Biochemist: The target is DNA endonuclease V from Kyanoviridae: MITQLVNPNTPLYSELKSQILGPDFPWHWHEKAYNDDEVTEGRCNFSFLSHVILERPGHTYLTPKINSEYFEAAHDLFVQICEVNNIKPQVLYRINANFTAQFDALTICEYGPDHTDHDFPHKNMLVYLTPTRSGLTKVGDDNYSGMEDGIIMFEGIHAHMCPMSSRRIVLVYTFL

The starting minibinder is: MKRYKNIIISDPVKEEPLENNLTLLIAEVERDGKLYEITVIIDDDTGYAVYLEIKEVPLRRRR

This is the structural model for those sequences.
Amino acid sequence: MITQLVNPNTPLYSELKSQILGPDFPWHWHEKAYNDDEVTEGRCNFSFLSHVILERPGHTYLTPKINSEYFEAAHDLFVQICEVNNIKPQVLYRINANFTAQFDALTICEYGPDHTDHDFPHKNMLVYLTPTRSGLTKVGDDNYSGMEDGIIMFEGIHAHMCPMSSRRIVLVYTFL
Amino acid sequence: MKRYKNIIISDPVKEEPLENNLTLLIAEVERDGKLYEITVIIDDDTGYAVYLEIKEVPLRRRR
Repeated sequence: MITQLVNPNTPLYSELKSQILGPDFPWHWHEKAYNDDEVTEGRCNFSFLSHVILERPGHTYLTPKINSEYFEAAHDLFVQICEVNNIKPQVLYRINANFTAQFDALTICEYGPDHTDHDFPHKNMLVYLTPTRSGLTKVGDDNYSGMEDGIIMFEGIHAHMCPMSSRRIVLVYTFL
Repeated sequence: MKRYKNIIISDPVKEEPLENNLTLLIAEVERDGKLYEITVIIDDDTGYAVYLEIKEVPLRRRR
């Protein structure tokens, strides 16, 4: 089930959005979003750009690691969104910005593989910074056609579609 | 909602000072019929979480 959330549309949000969409935002290239063995029949493994703001716990770190000058703004935004939507997260694990588009010359209008972001229980909150047109997010039978400034929350297995003709730039929060 | 340098945690069921200027926080969340215990240790001097553990625990009966 996908829950749509209220965007508080604060000056903080507008400034962070402008920075992420701006010329100085530090994007990092990834050739493939998934391991090849994760890509089932009829699913795509597209390239994308990312920027890790809060790195999830892993082998090297026992706790989330701050990885970006944009952390304070992104962290404050999460709090604003939670407050206006009456959400009480027990723990915030990770903050990421993701940028997908048709980077290859071939047109791809299919979903990536069904997945979860982590092996431990979590919710996902996605803040859409651009209109994505055909860049759907799918959770079971529900889907969301990304509206600029739209915010959704969901949990469980999901998939993302690479947009056909625009860019999909999304802030991703994972929390419990 | 409590904000620390690298973590947010809400409504801990336990908050206990430890030695060496550390604070133990324990939170619980029930999800899909399972209970998870979240254990965090905060370094009081820096405000950073220095330990995070999430584990499934048995559902408790009310006393």

Structural biologist: Every structure and every effect on binding here comes from prediction, not measurement.

Biochemist: What happens with methionine in place of Arg3 and tyrosine in place of Ile38 in the binder?

Structural biologist: Predicted affinity falls, and no reliable pose emerges. Arg3, in the first strand, had formed a salt bridge with target Asp76, which methionine cannot do. Ile38, in the fifth, had nestled against target Gln90, Val91 and Leu176. Either edit could be responsible.

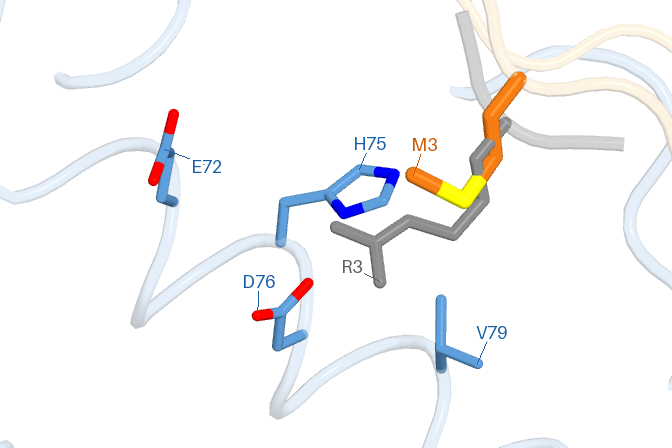
Methionine in place of Arg3 near target His75 and Asp76, with old side chains gray, new ones orange and target residues blue. Throughout, dashed lines are the polar contacts of just the one model drawn; the discussion ignores those that don't recur across predictions.

Biochemist: What about serine in place of Ala27?

Structural biologist: Predicted affinity is essentially unchanged, so the parent stays. Both small side chains only graze target Gln90 from the fourth strand.

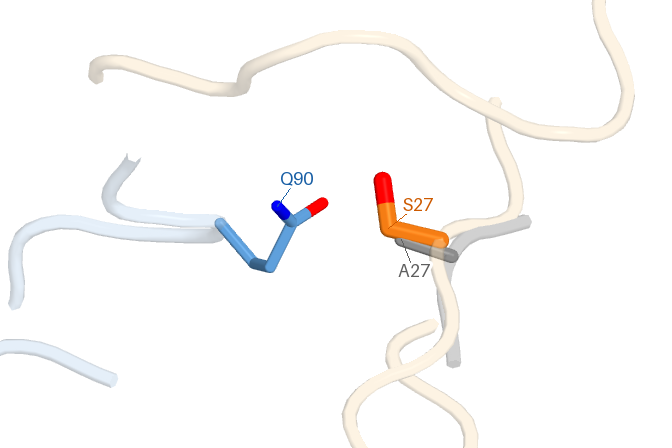
Serine in place of Ala27 beside target Gln90.

Biochemist: And methionine in place of Val40?

Structural biologist: This is predicted to weaken binding and leaves the pose uncertain. Val40, in the fifth strand, had no lasting target contact, so lost contacts cannot explain it. Perhaps the longer chain disturbs the binder's own packing.

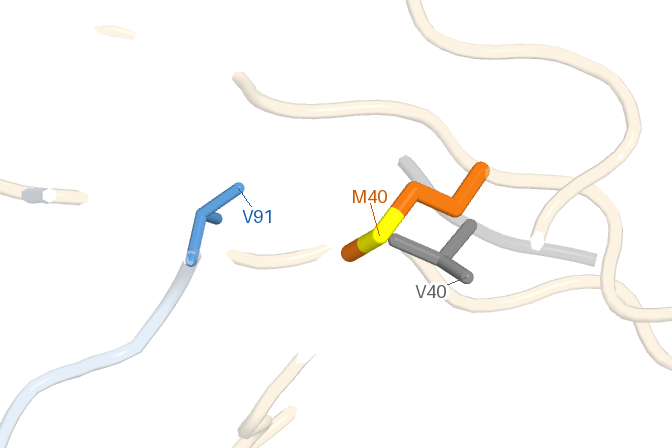
Methionine in place of Val40 near target Val91.

Biochemist: How about glutamate in place of Asp11, valine in place of Ala27 and leucine in place of Ile38?

Structural biologist: Together they are expected to reduce affinity, with no dependable pose. Loop residue Asp11 and Ala27 had only skimmed the target. Ile38 had packed closely, making its altered branching a suspect, though nothing isolates it.

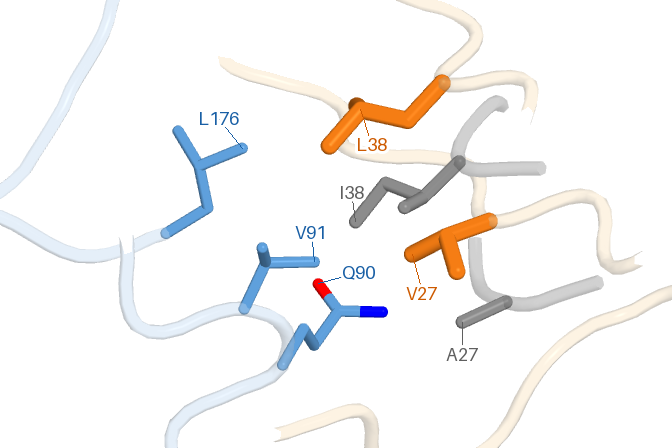
Leucine in place of Ile38 and valine in place of Ala27, with target Gln90, Val91 and Leu176.

Biochemist: What do glutamine in place of Ile7 and lysine in place of Arg31 do?

Structural biologist: Predicted affinity rises, making this the parent. In the second strand, Gln7 keeps isoleucine's contact with target Val91 and adds a hydrogen bond to the target's Leu92 backbone. In the fourth, Lys31 retains the salt bridge to target Glu155 and rests against Pro121, shedding arginine's closeness to the target's positive Lys123. Either the new bond or reduced repulsion could help.

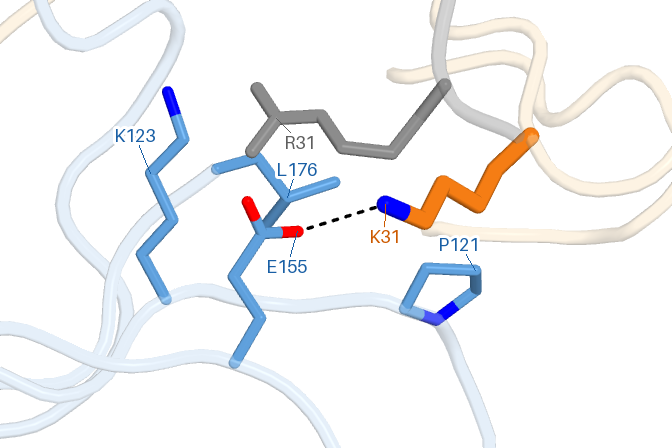
Lysine in place of Arg31 among target Pro121, Lys123 and Glu155.

Biochemist: And proline in place of Ile8 with tryptophan in place of Ile38?

Structural biologist: Predicted affinity drops sharply, and the pose is unreliable. Ile8, in the second strand, had lain against target His75, Phe78 and Val79. Proline lacks the amide hydrogen used in strand pairing, while tryptophan may crowd target Val91 and Leu176.

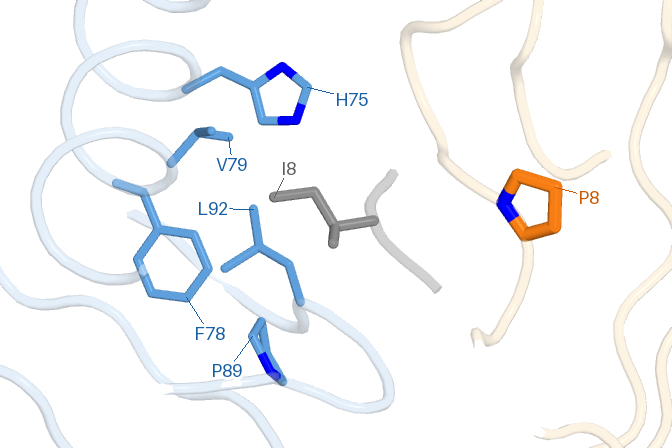
Proline in place of Ile8, overlaid on the parent's pose, near target His75, Phe78 and Val79.

Biochemist: What about phenylalanine in place of Tyr4, isoleucine in place of Val29 and phenylalanine in place of Leu52?

Structural biologist: They are predicted to weaken binding greatly, without a trustworthy pose. First-strand Tyr4 had only brushed target His75. Fourth-strand Val29 had met target Gln90 and Leu176, and sixth-strand Leu52 had fitted among target Pro64, Val91 and Tyr93. Extra bulk at either packed site may be the trouble.

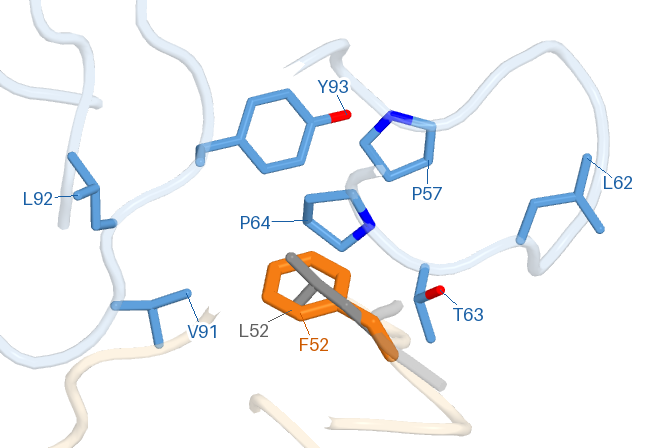
Phenylalanine in place of Leu52 among target Pro64, Val91 and Tyr93.

Biochemist: And valine in place of Tyr4, threonine in place of Ile8 and glutamate in place of Asp11?

Structural biologist: The design is expected to reduce affinity markedly, and its placement is doubtful. Threonine offers less nonpolar surface to target Phe78, and longer glutamate might misalign the salt bridge this parent's Asp11 makes with target Lys88. The edits' shares cannot be separated.

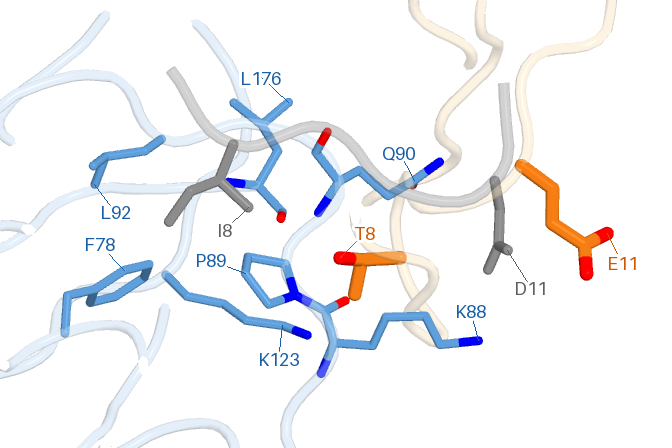
Threonine in place of Ile8 and glutamate in place of Asp11, overlaid on the parent's pose, near target Phe78 and Lys88.

Biochemist: What does threonine in place of Gln7 do?

Structural biologist: It is predicted to strengthen binding and becomes the parent. Threonine gives up glutamine's packing but keeps the hydrogen bond to the target's Leu92 backbone, while its own backbone now bonds to target His75. A short polar side chain may let this strand settle better.

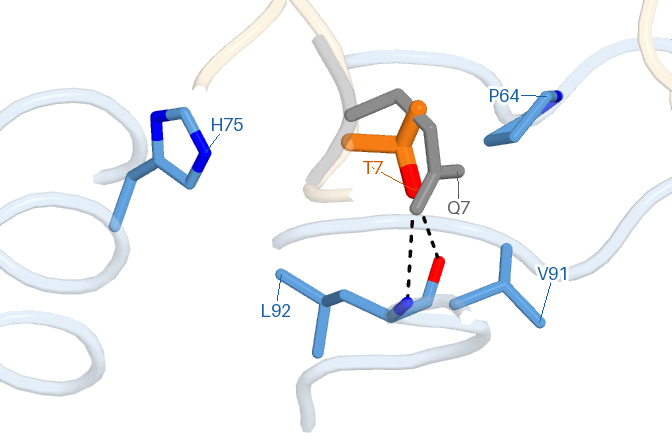
Threonine in place of Gln7 near target His75 and Leu92.

Biochemist: And glutamine in place of Arg3?

Structural biologist: Predicted affinity falls. Glutamine still touches the target helix at His75 and Val79, but the salt bridge to Asp76 disappears. Positive charge probably matters here, consistent with the design carrying Met3.

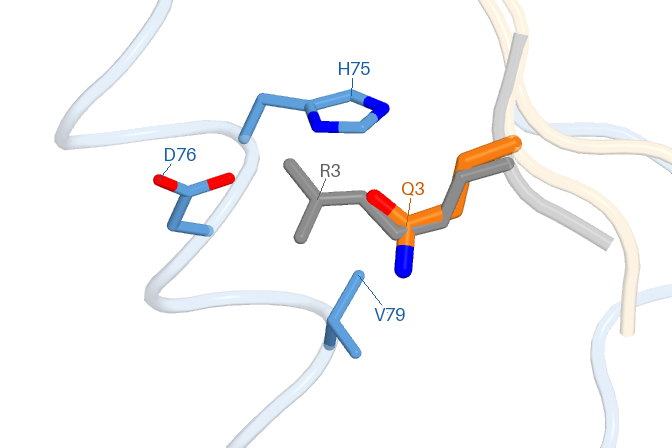
Glutamine in place of Arg3 beside target His75, Asp76 and Val79.

Biochemist: How about asparagine in place of Asp32, methionine in place of Val40 and isoleucine in place of Leu52?

Structural biologist: Predicted affinity falls steeply. Neither loop position 32 nor position 40 holds a target contact, before or after. Ile52 keeps the backbone pairing with target Leu62 but loses touch with Pro57 and Tyr93. Met40 is a suspect, having been unfavorable alone.

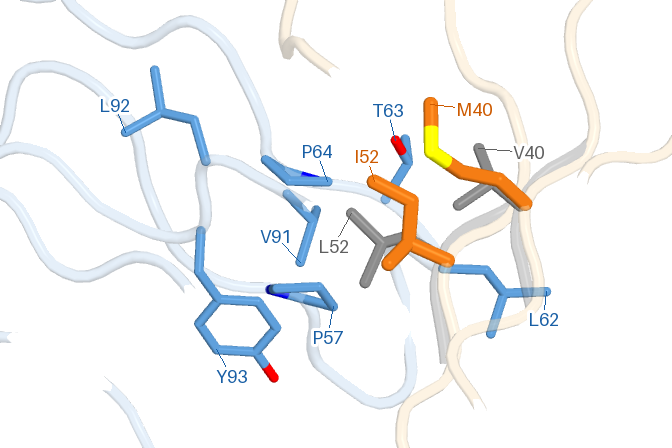
Isoleucine in place of Leu52 and methionine in place of Val40, with target Pro57, Leu62 and Tyr93.

Biochemist: And leucine in place of Thr7 with leucine in place of Ser10?

Structural biologist: The pair is predicted to weaken binding substantially. Leu7 touches target Val91 but loses threonine's hydrogen bonds. Leu10, also in the second strand, adds packing but forfeits serine's bonds to the target's Pro89 backbone. Nonpolar contact seems a poor substitute along this edge.

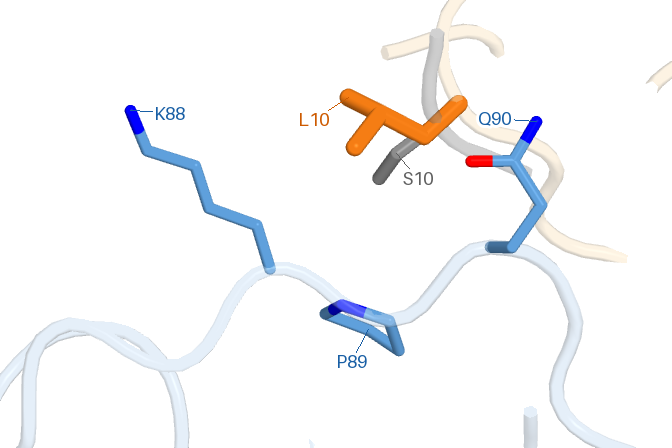
Leucine in place of Ser10 beside target Lys88, Pro89 and Gln90.

Biochemist: What about histidine in place of Ile8?

Structural biologist: It is expected to reduce affinity greatly. Histidine gains a hydrogen bond to target His75 but loses side-chain contact with Phe78 and Leu92. This patch apparently prefers a branched hydrocarbon, which also fits the designs with proline and threonine here.

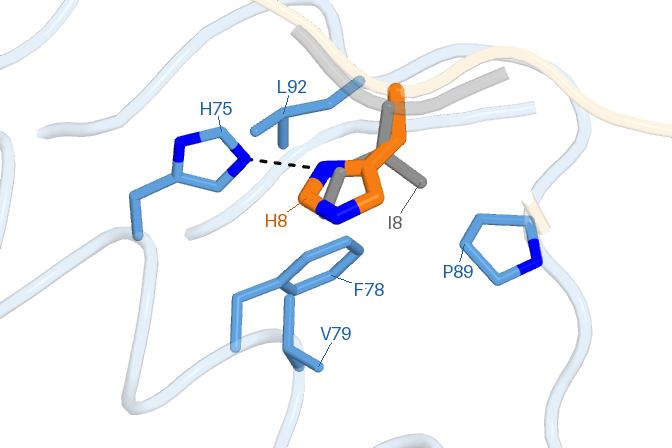
Histidine in place of Ile8 among target His75, Phe78 and Leu92.

Biochemist: And phenylalanine in place of Tyr48?

Structural biologist: Predicted affinity plunges. Either ring reaches from its loop to target Ile66, so local contacts do not explain the drop. Elsewhere, binder Thr7 and Ser10 lose backbone hydrogen bonds, hinting that the hydroxyl helps maintain the pose.

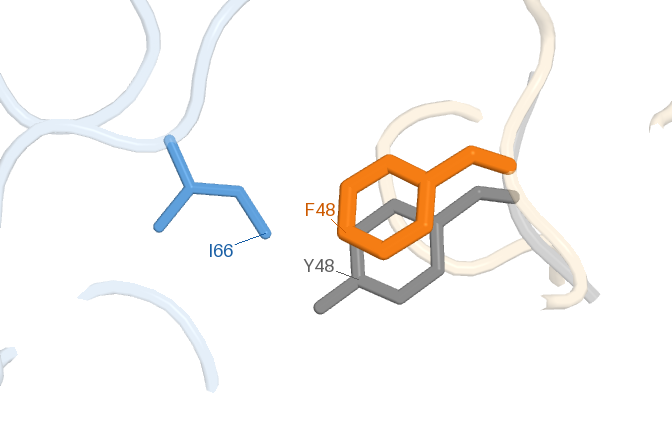
Phenylalanine in place of Tyr48 beside target Ile66.

Biochemist: What happens with serine in place of Ala27, asparagine in place of Asp32 and isoleucine in place of Leu52?

Structural biologist: They are expected to enhance affinity, and all carry forward. Ser27 still grazes target Gln90, and Asn32 makes no lasting contact. Ile52 loses target Pro57 but this time keeps Tyr93 alongside Pro64 and Val91. The contacts do not explain the gain, though it casts further suspicion on Met40 in the earlier combination.

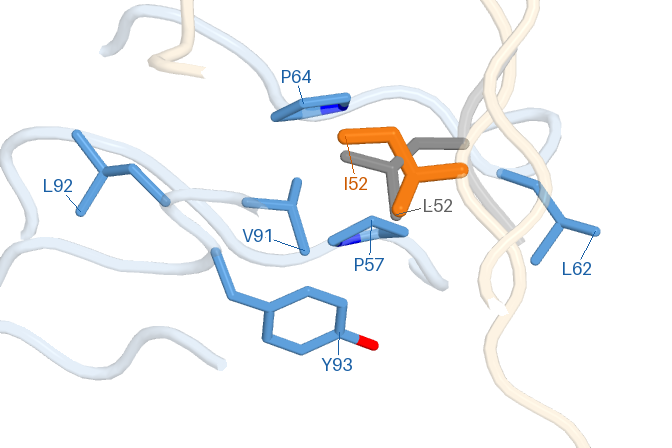
Isoleucine in place of Leu52 among target Pro64, Val91 and Tyr93.

Biochemist: And isoleucine in place of Val13 with glycine in place of Asn20?

Structural biologist: Predicted affinity holds about level, and the parent stays. Neither position, in the third strand and a loop respectively, steadily touches the target before or after.

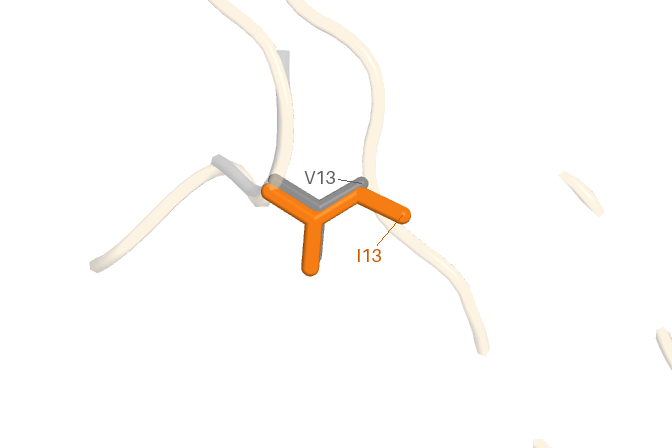
Isoleucine in place of Val13, with no target residue close enough to draw.

Biochemist: Which design is best overall?

Structural biologist: The one carrying Thr7, Ser27, Lys31, Asn32 and Ile52. Its predicted affinity is far above the starting design's, and its interface is modelled with confidence.

Its sequence is: MKRYKNTIISDPVKEEPLENNLTLLISEVEKNGKLYEITVIIDDDTGYAVYIEIKEVPLRRRR

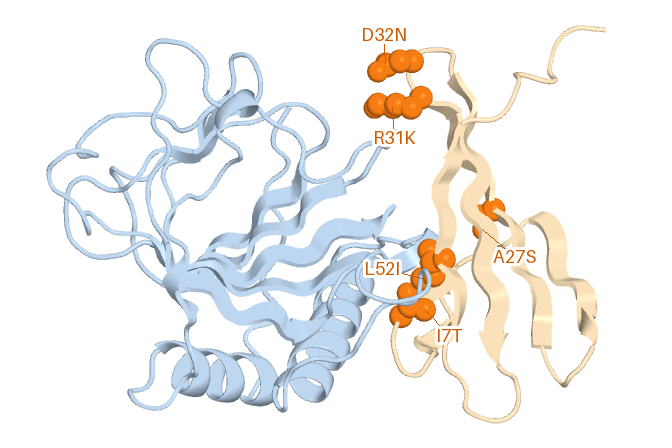
The final complex, with target pale blue, binder pale orange and side chains that differ from the start as orange spheres.

Biochemist: What does this target want from a binder?

Structural biologist: The predictions favor a strand paired with the target backbone from Pro89 to Leu92. On it, small hydroxyl-bearing Thr7 and Ser10 supply hydrogen bonds, while Ile8 covers the target's nonpolar patch around Phe78. Binder Val29, Ile38, Ile52 and Ile54 provide branched hydrocarbon for the surface formed by target Pro64, Val91, Tyr93 and Leu176. Around these, binder Arg3, Asp11 and Lys31 complement the charges of target Asp76, Lys88 and Glu155 respectively.

They disfavor removing the binder's charge at position 3, histidine at 8, methionine at 40 and losing Tyr48's hydroxyl. Less certainly, since those edits came in groups, they argue against leucines at 7 and 10, proline or threonine at 8, and aromatic rings at 38 or 52.